# A helical minibinder on a bacterial response regulator

The target is a bacterial response regulator, one of the signalling proteins that bacteria switch by phosphorylating an aspartate. The binder is a helical minibinder of 93 residues.

The site poses a mixed chemical problem. At its centre is a greasy patch made by the target's Ile31, Val34 and Phe35. Arg32 puts a positive charge right beside that patch, while Asp29, Glu42 and Glu52 spread negative charge around it. A binder therefore has to bury oily surface while answering charges of both signs. Every structure and every verdict on binding given here was computed with a model; none was measured at the bench.

Target sequence: MPVGEEVAHAMAPRAAQELAGRRVLVVDDDIRNVFALTSALEAHGMEVLHAESGKEGIELLKRTAEIDLVLMDVMMPGLDGLDTMRIIRQLDGYQSLPIIAVTAKAMMGDRDKCLEAGATDYIAKPVNVDVLLATLWRTLPQEARLHG

Starting design: SDAEEEERRQIREYREFFELVMELVEKLKREMRRYGVDVEADFVREAMEQFDRILEDAEKASTEAEFKKLGKKFYRVYARFYKRVMAEIRRAQ

The predicted pose of the binder on its target:
């Protein structure tokens, strides 16, 4: 298991510096995944919030201002990640919120299902830290970067 | 059976996760020492006791559902400990 190799890649490329201060909601019921994602994201200065279910994720999203992006595990028990994304897209003010689906497979059909449900992009498991950070940078709004 | 093999694999991965977290806890204690923060402080002892209780429960557990619950507890203890350690190190600087 290559799990520890890139977890603490603190001095990632210049794009990682631009992630600092951003607030990410991680929706995943497996604490092992949450630990790995949180460790990588916090090493780059991001603030991480965590929900164990789609329902909890929606509630936290509604009551917490300024969440910049959601990482959504697709395969959760109960209200699954696809349904959760569909619900989020129906909420006023969240039509353009970046949502990155985290999925067990990268087969063509799975990508299309995620995008149809409202995902902005997707990442296949196991999550590679460099791919994660690059995807986050591409997905986050770039307004502040245009003035720097 | 395939289901039994998958459950055994999940349990093994939870045990590996606990081991990884405890390695990071030891690294945090080394960082505390580096910055002159008391590694014998009450919050450290309390966290270690909580980790120990969870690990003892893990020795008795036999299902993935049990390990999932223990994993949640373990992570909560770690996250609280990490936040407190960082605050203490910041205060010592």

In the starting design, helix 1 of the binder lay over Arg32 and Phe35, with Gln10, Glu13, Tyr14, Phe17, Leu20, Val21 and Leu24 all in contact. Helix 3 covered the other side. There Lys68 paired with Asp29, Lys72 and Arg76 paired with Glu52, and Tyr75 and Tyr78 reached the greasy patch.

## Phe35 and the Glu52 edge

Round 1 placed methionine in place of Val21, a helix 1 residue that rested against the target's Phe35. Predicted binding was essentially unchanged, so the starting design remained the working design. Met21 still lay against Phe35, probably because one oily side chain had simply replaced another.

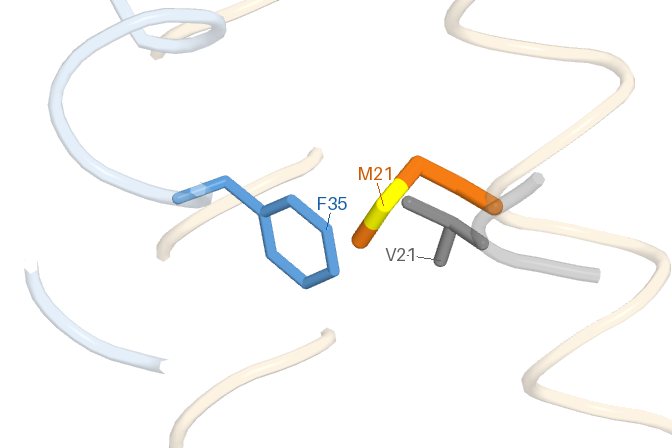
Close-up of methionine in place of the binder's Val21, with the old side chain in gray, the new one in orange and the target's Phe35 in blue. In every panel, a dashed line is a polar contact in that particular model; the text counts only contacts that most of the models share.

Round 2 made two swaps on helix 3: valine in place of Gly71, which only grazed Ile31, and asparagine in place of Lys72, which lay against Glu52 and formed a salt bridge with it. The variant was expected to be a far weaker binder, and the working design stayed. The model offered no placement that could be trusted, so the new contacts are unknown. Asparagine carries no charge to offer Glu52, which may have contributed, but the pair was never separated.

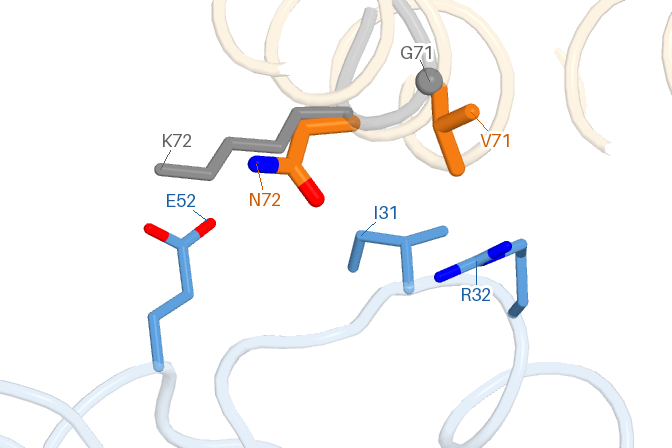
Asparagine in place of Lys72 and valine in place of Gly71, laid onto the earlier design's pose, with the target's Ile31, Arg32 and Glu52.

## Arg32 and Asp29

Round 3 put arginine in place of Tyr14, whose ring lay on the target's Arg32, and tyrosine in place of Leu24, which touched Phe35. Much weaker binding was predicted, and the double swap was dropped. No reliable pose came with it. Arginine brings a positive charge towards another positive charge, a likely problem, though the part played by Tyr24 can't be told apart.

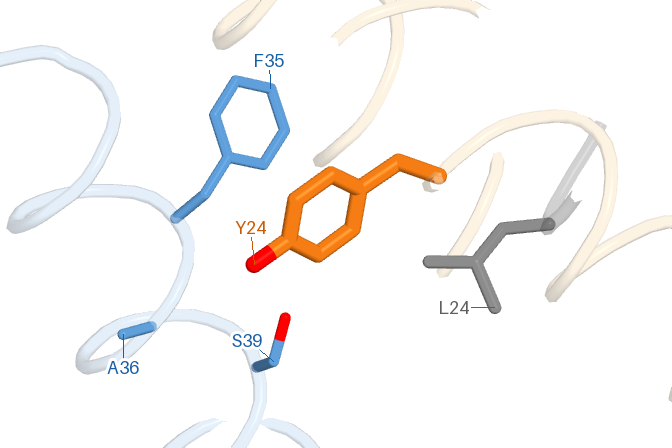
Close-up of tyrosine in place of Leu24, with the target's Phe35, Ala36 and Ser39.

Round 4 repeated arginine in place of Tyr14, this time with valine in place of Lys68, the helix 3 residue that formed a salt bridge with Asp29. Again the variant was expected to bind far more weakly, and the working design was kept. Its interface could not be modelled with confidence. Like charges at Arg32 and a lost opposite charge at Asp29 could both have hurt.

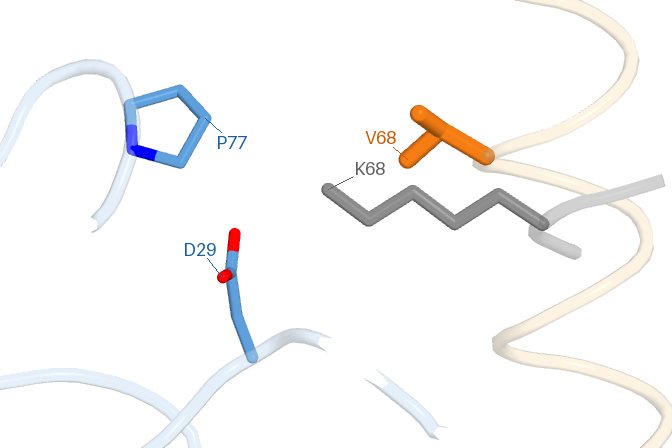
Close-up of valine in place of Lys68, near the target's Asp29 and Pro77.

Round 5 combined isoleucine in place of Glu13, which formed a salt bridge with Arg32, and alanine in place of Lys68, the partner of Asp29. Predicted binding was weaker, and the working design did not change. The new side chains had no dependable position. Both swaps removed a charge that had faced its opposite on the target, which is a plausible reason for the loss.

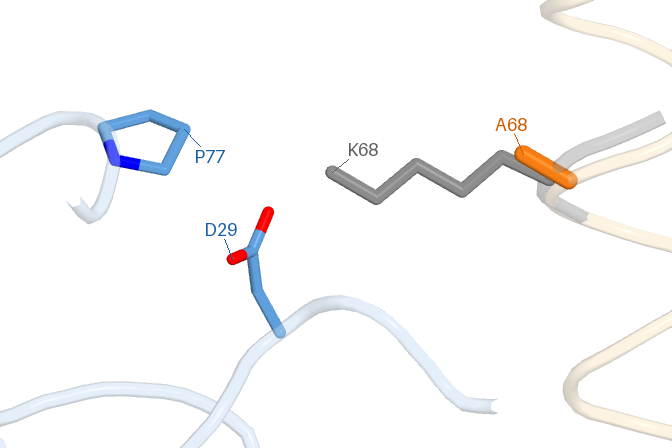
Close-up of alanine in place of Lys68, near the target's Asp29 and Pro77.

Round 6 brought glutamate in place of Tyr14, the ring on Arg32, together with serine in place of Gly71, the glycine that just brushed Ile31. The result was a far weaker predicted binder, and the swaps were not kept. With no trustworthy pose, the contacts explain little. Glutamate has the charge that should attract Arg32, so the loss of the aromatic ring may have mattered more, unless the serine was to blame.

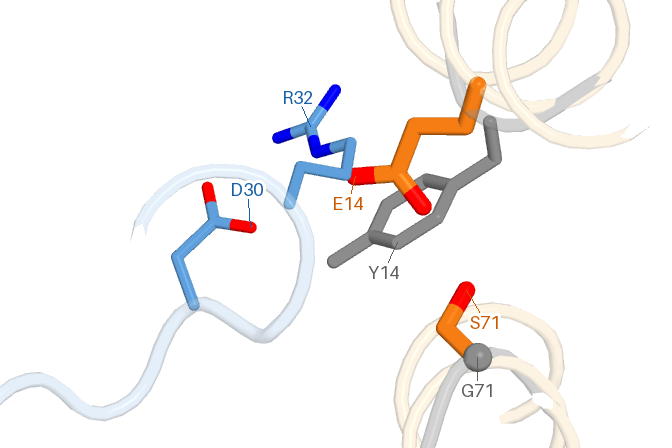
Glutamate in place of Tyr14 and serine in place of Gly71, laid onto the earlier design's pose, with the target's Asp30 and Arg32.

## The middle of helix 1

Round 7 set glycine in place of Phe17, which covered Ile31, Arg32 and Phe35 all at once, and histidine in place of Lys68, which paired with Asp29. Binding was predicted to be far weaker, and the working design stood. The model could not settle on an interface. Glycine has no side chain to cover the greasy patch, a probable part of the loss.

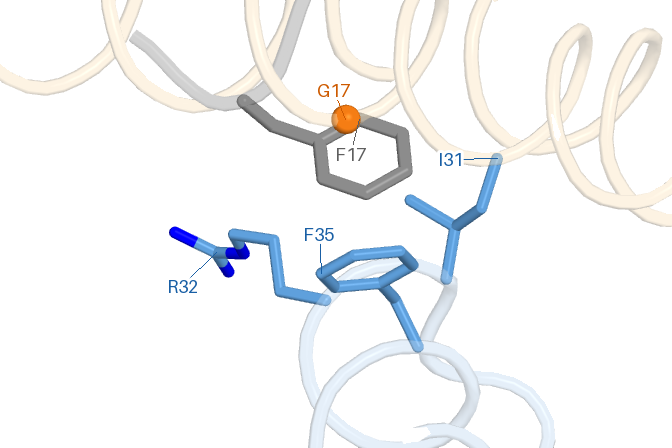
Close-up of glycine in place of Phe17, with the target's Ile31, Arg32 and Phe35.

Round 8 changed two neighbouring rings: aspartate in place of Tyr14, which lay on Arg32, and glutamate in place of Phe17, which spanned Ile31, Arg32 and Phe35. This variant, too, was expected to be a far weaker binder, and it was set aside. No confident arrangement emerged. Two aromatic rings had given way to acids, and a charged group is a poor match for an oily surface such as Phe35.

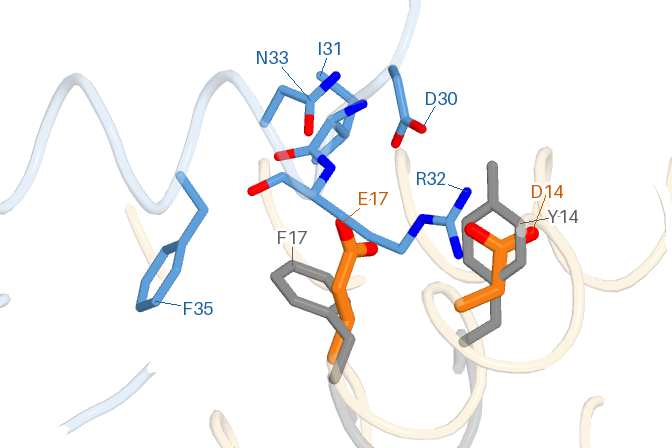
Glutamate in place of Phe17 and aspartate in place of Tyr14, laid onto the earlier design's pose, with the target's Asp30, Ile31, Arg32, Asn33 and Phe35.

## Helix 3 across the patch

Round 9 moved to alanine in place of Tyr75, which touched Ile31, Val34 and Phe35, and lysine in place of Arg76, which formed a salt bridge with Glu52. Predicted binding came out about level, and the working design was left as it was. Ala75 kept only Ile31, Lys76 held no lasting contact, and Lys72 no longer lay against Glu52. The contacts do not explain why so much could be lost at so little predicted cost.

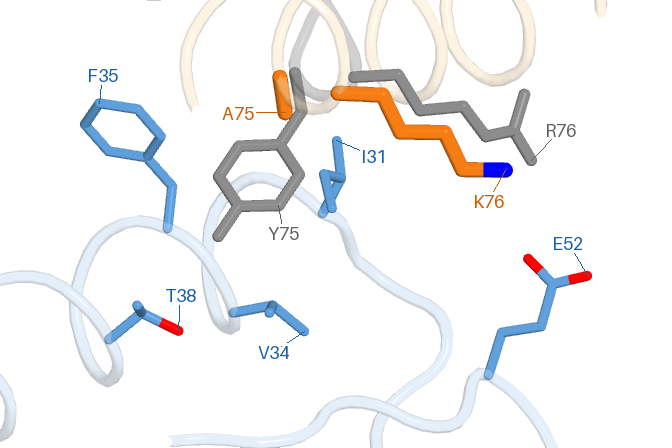
Close-up of alanine in place of Tyr75 and lysine in place of Arg76, with the target's Ile31, Val34, Phe35, Thr38 and Glu52.

Round 10 tested a single swap, glutamate in place of Tyr14, the ring resting on Arg32. Much weaker binding was predicted, so the working design was retained. The pose was again unreliable, but here nothing else had changed, and the loss belongs to this position alone. An attractive charge apparently did not make up for the missing ring.

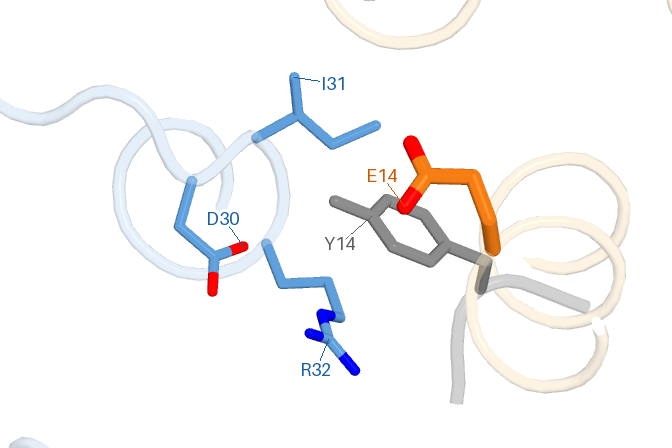
Close-up of glutamate in place of Tyr14, with the target's Asp30, Ile31 and Arg32.

Round 11 joined aspartate in place of Tyr14, on Arg32, with glutamate in place of Lys72, the salt-bridge partner of Glu52. The variant was expected to be a far weaker binder and was not carried forward. It gave no usable picture of the interface. Glu72 would set negative against negative at Glu52, a likely penalty on top of the lost ring.

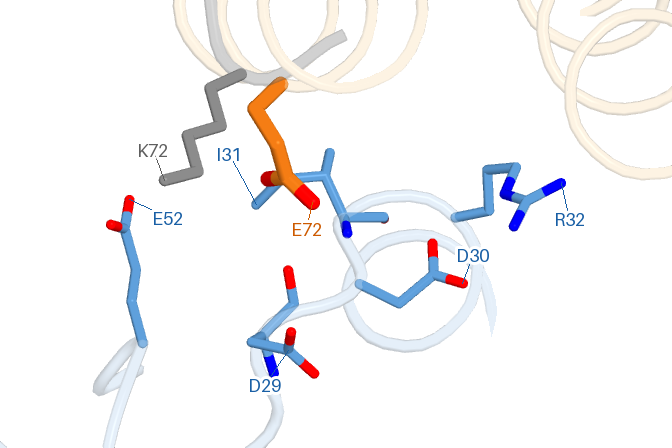
Glutamate in place of Lys72, laid onto the earlier design's pose, with the target's Asp29, Asp30, Ile31, Arg32 and Glu52.

Round 12 paired threonine in place of Glu16, a helix 1 residue with no lasting contact, with leucine in place of Lys72, which gripped Glu52 by charge and by packing. Predicted binding was weaker, and the working design held. Leu72 only skimmed Ile31 and Glu52, Thr16 touched nothing steadily, and the salt bridge from Arg76 to Glu52 was gone as well. Leucine cannot answer an acid's charge, which probably accounts for some of the drop.

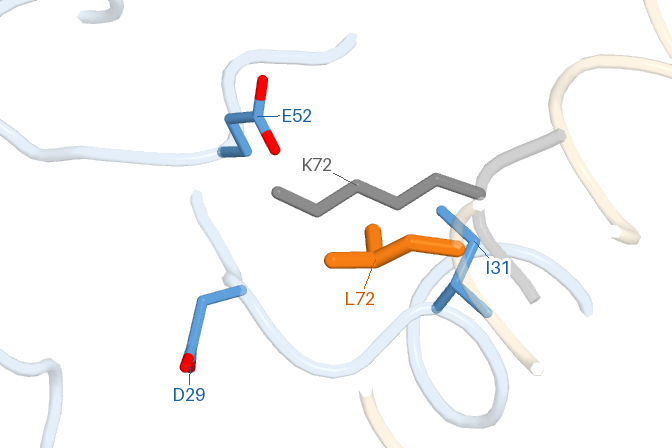
Close-up of leucine in place of Lys72, with the target's Asp29, Ile31 and Glu52.

## Helix 1 along Arg32 and Phe35

Round 13 introduced serine in place of Glu13, the salt-bridge partner of Arg32, and alanine in place of Leu20, which lay on Phe35. This variant was expected to be a stronger binder and became the working design. Ser13 both hydrogen-bonded to Arg32 and lay against it, while Ala20 scarcely met Phe35 and Lys68 lost its packing on Asp29. A small polar side chain can evidently still serve Arg32, but the contacts do not show which swap brought the gain.

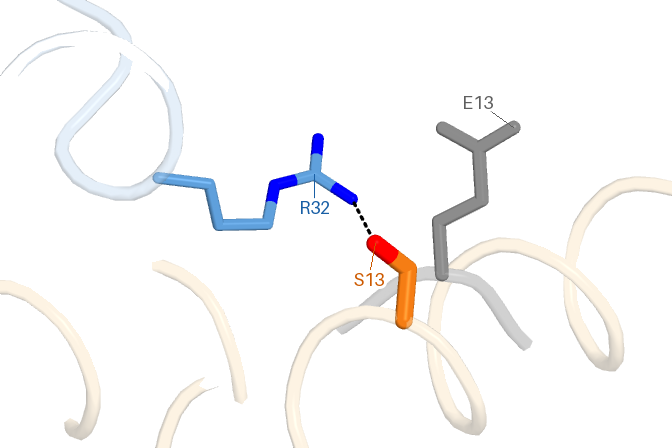
Close-up of serine in place of Glu13, with the target's Arg32.

Round 14 built on that design with tyrosine in place of Phe17, the ring over Ile31, Arg32 and Phe35, and arginine in place of Glu23, which had no steady contact. Predicted binding was stronger again, and both swaps were carried forward. Tyr17 kept all three of Phe17's contacts, and Arg23 made none that lasted. Elsewhere, Tyr75 now reached His50 and Tyr78 hydrogen-bonded to Glu42. Keeping an aromatic ring at position 17 probably preserved the greasy contact, though the source of the gain is unclear.

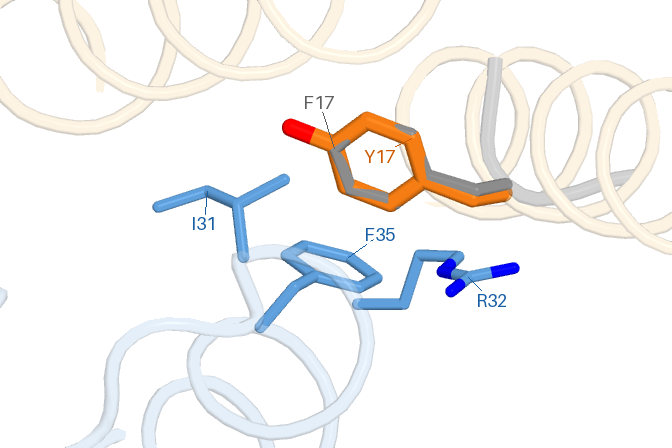
Close-up of tyrosine in place of Phe17, with the target's Ile31, Arg32 and Phe35.

Round 15 applied arginine in place of Tyr14, still lying on Arg32, and methionine in place of Leu24, which packed against Phe35. The pair was expected to bind far more weakly, and the working design from the previous round remained. No firm pose was available. Methionine is as oily as leucine, so suspicion falls on Arg14 facing Arg32, although the pair was not split.

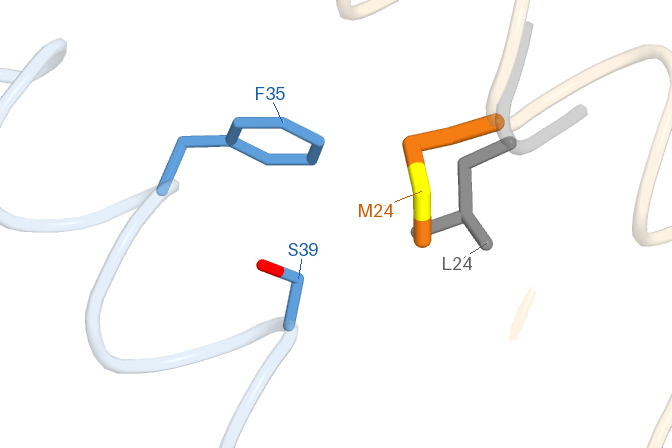
Methionine in place of Leu24, laid onto the earlier design's pose, with the target's Phe35 and Ser39.

## The later turns of helix 3

Round 16 was another single swap, lysine in place of Ala79, a residue that had no steady contact with the target. A stronger binder was predicted, and Lys79 entered the working design. The new side chain formed a salt bridge with Glu42 and a hydrogen bond to the backbone of Val48. A positive charge beside an acid is the likely reason, and no other change shares the credit.

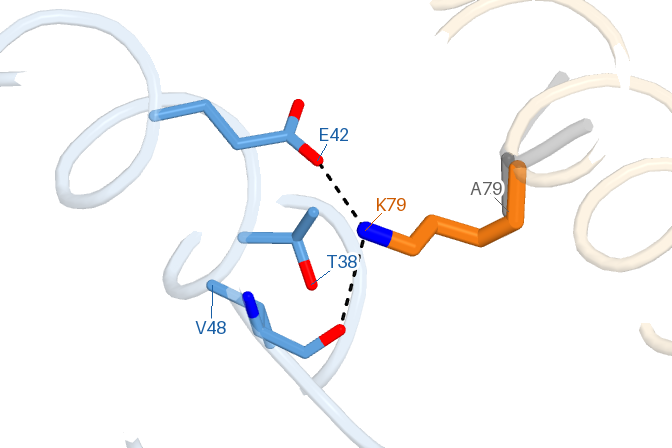
Close-up of lysine in place of Ala79, with the target's Thr38, Glu42 and Val48.

Round 17 placed asparagine in place of Gly71, which lightly touched Ile31, and glycine in place of Lys72, which held a salt bridge with Glu52. Far weaker binding was predicted, and the working design was unchanged. The model gave no dependable contacts. Glycine cannot replace the charge of Lys72, a probable cost, but Asn71 may have added to it.

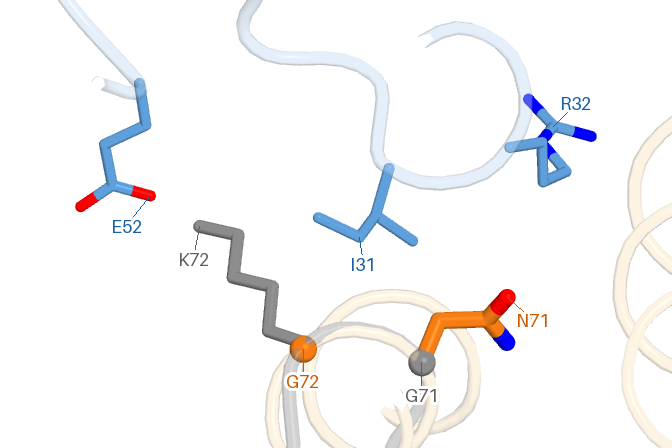
Glycine in place of Lys72 and asparagine in place of Gly71, laid onto the earlier design's pose, with the target's Ile31, Arg32 and Glu52.

## The final complex

The best design overall was the one from round 16. It carried Ser13, Tyr17, Ala20, Arg23 and Lys79, and was expected to be a far stronger binder than the starting design.

Final design: SDAEEEERRQIRSYREYFEAVMRLVEKLKREMRRYGVDVEADFVREAMEQFDRILEDAEKASTEAEFKKLGKKFYRVYKRFYKRVMAEIRRAQ

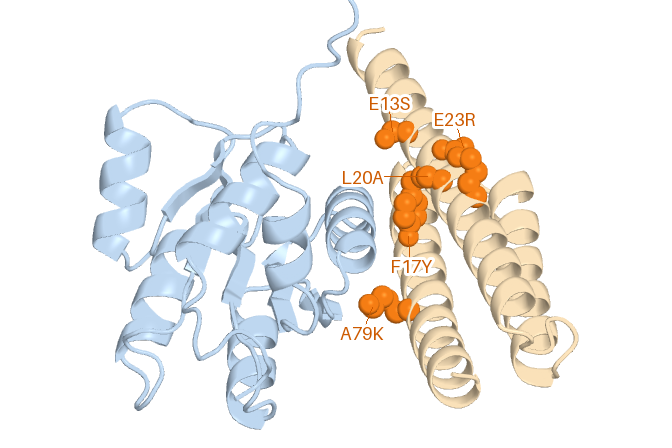
The whole final complex, with the target in pale blue, the binder in pale orange and the side chains that differ from the start as orange spheres.

## What this target wants from a binder

The predictions favored an aromatic ring at position 14, against Arg32. Arginine, glutamate and aspartate all went with large predicted losses there, and glutamate did so on its own. No uncharged replacement was tested. Position 17 also appeared to want a ring over Ile31, Arg32 and Phe35: tyrosine appeared in a better design, glycine and glutamate in far worse ones, always alongside another swap.

Around Phe35, position 21 accepted either valine or methionine. Position 20 tolerated alanine in a design that improved. Leu24 is best kept, though its replacements came only with Arg14 and so were never fairly judged. At position 13, serine served Arg32 in a better design, while isoleucine appeared in a weaker one.

On helix 3, the acids called for positive charge. Lys79, facing Glu42, is the clearest case because it was tested alone. Lys72, facing Glu52, is well supported, since asparagine, glutamate, leucine and glycine all accompanied losses, but each had a partner swap. Lys68 near Asp29 and the small Gly71 are sensibly left alone, on weaker evidence for the same reason. Tyr75 made many contacts in the final model, yet its loss together with Arg76 had cost little in the starting design, so its importance remains open.

The predictions thus favored rings over the Arg32 and Phe35 side, lysines towards Glu42 and Glu52, and no charged side chain in place of Tyr14.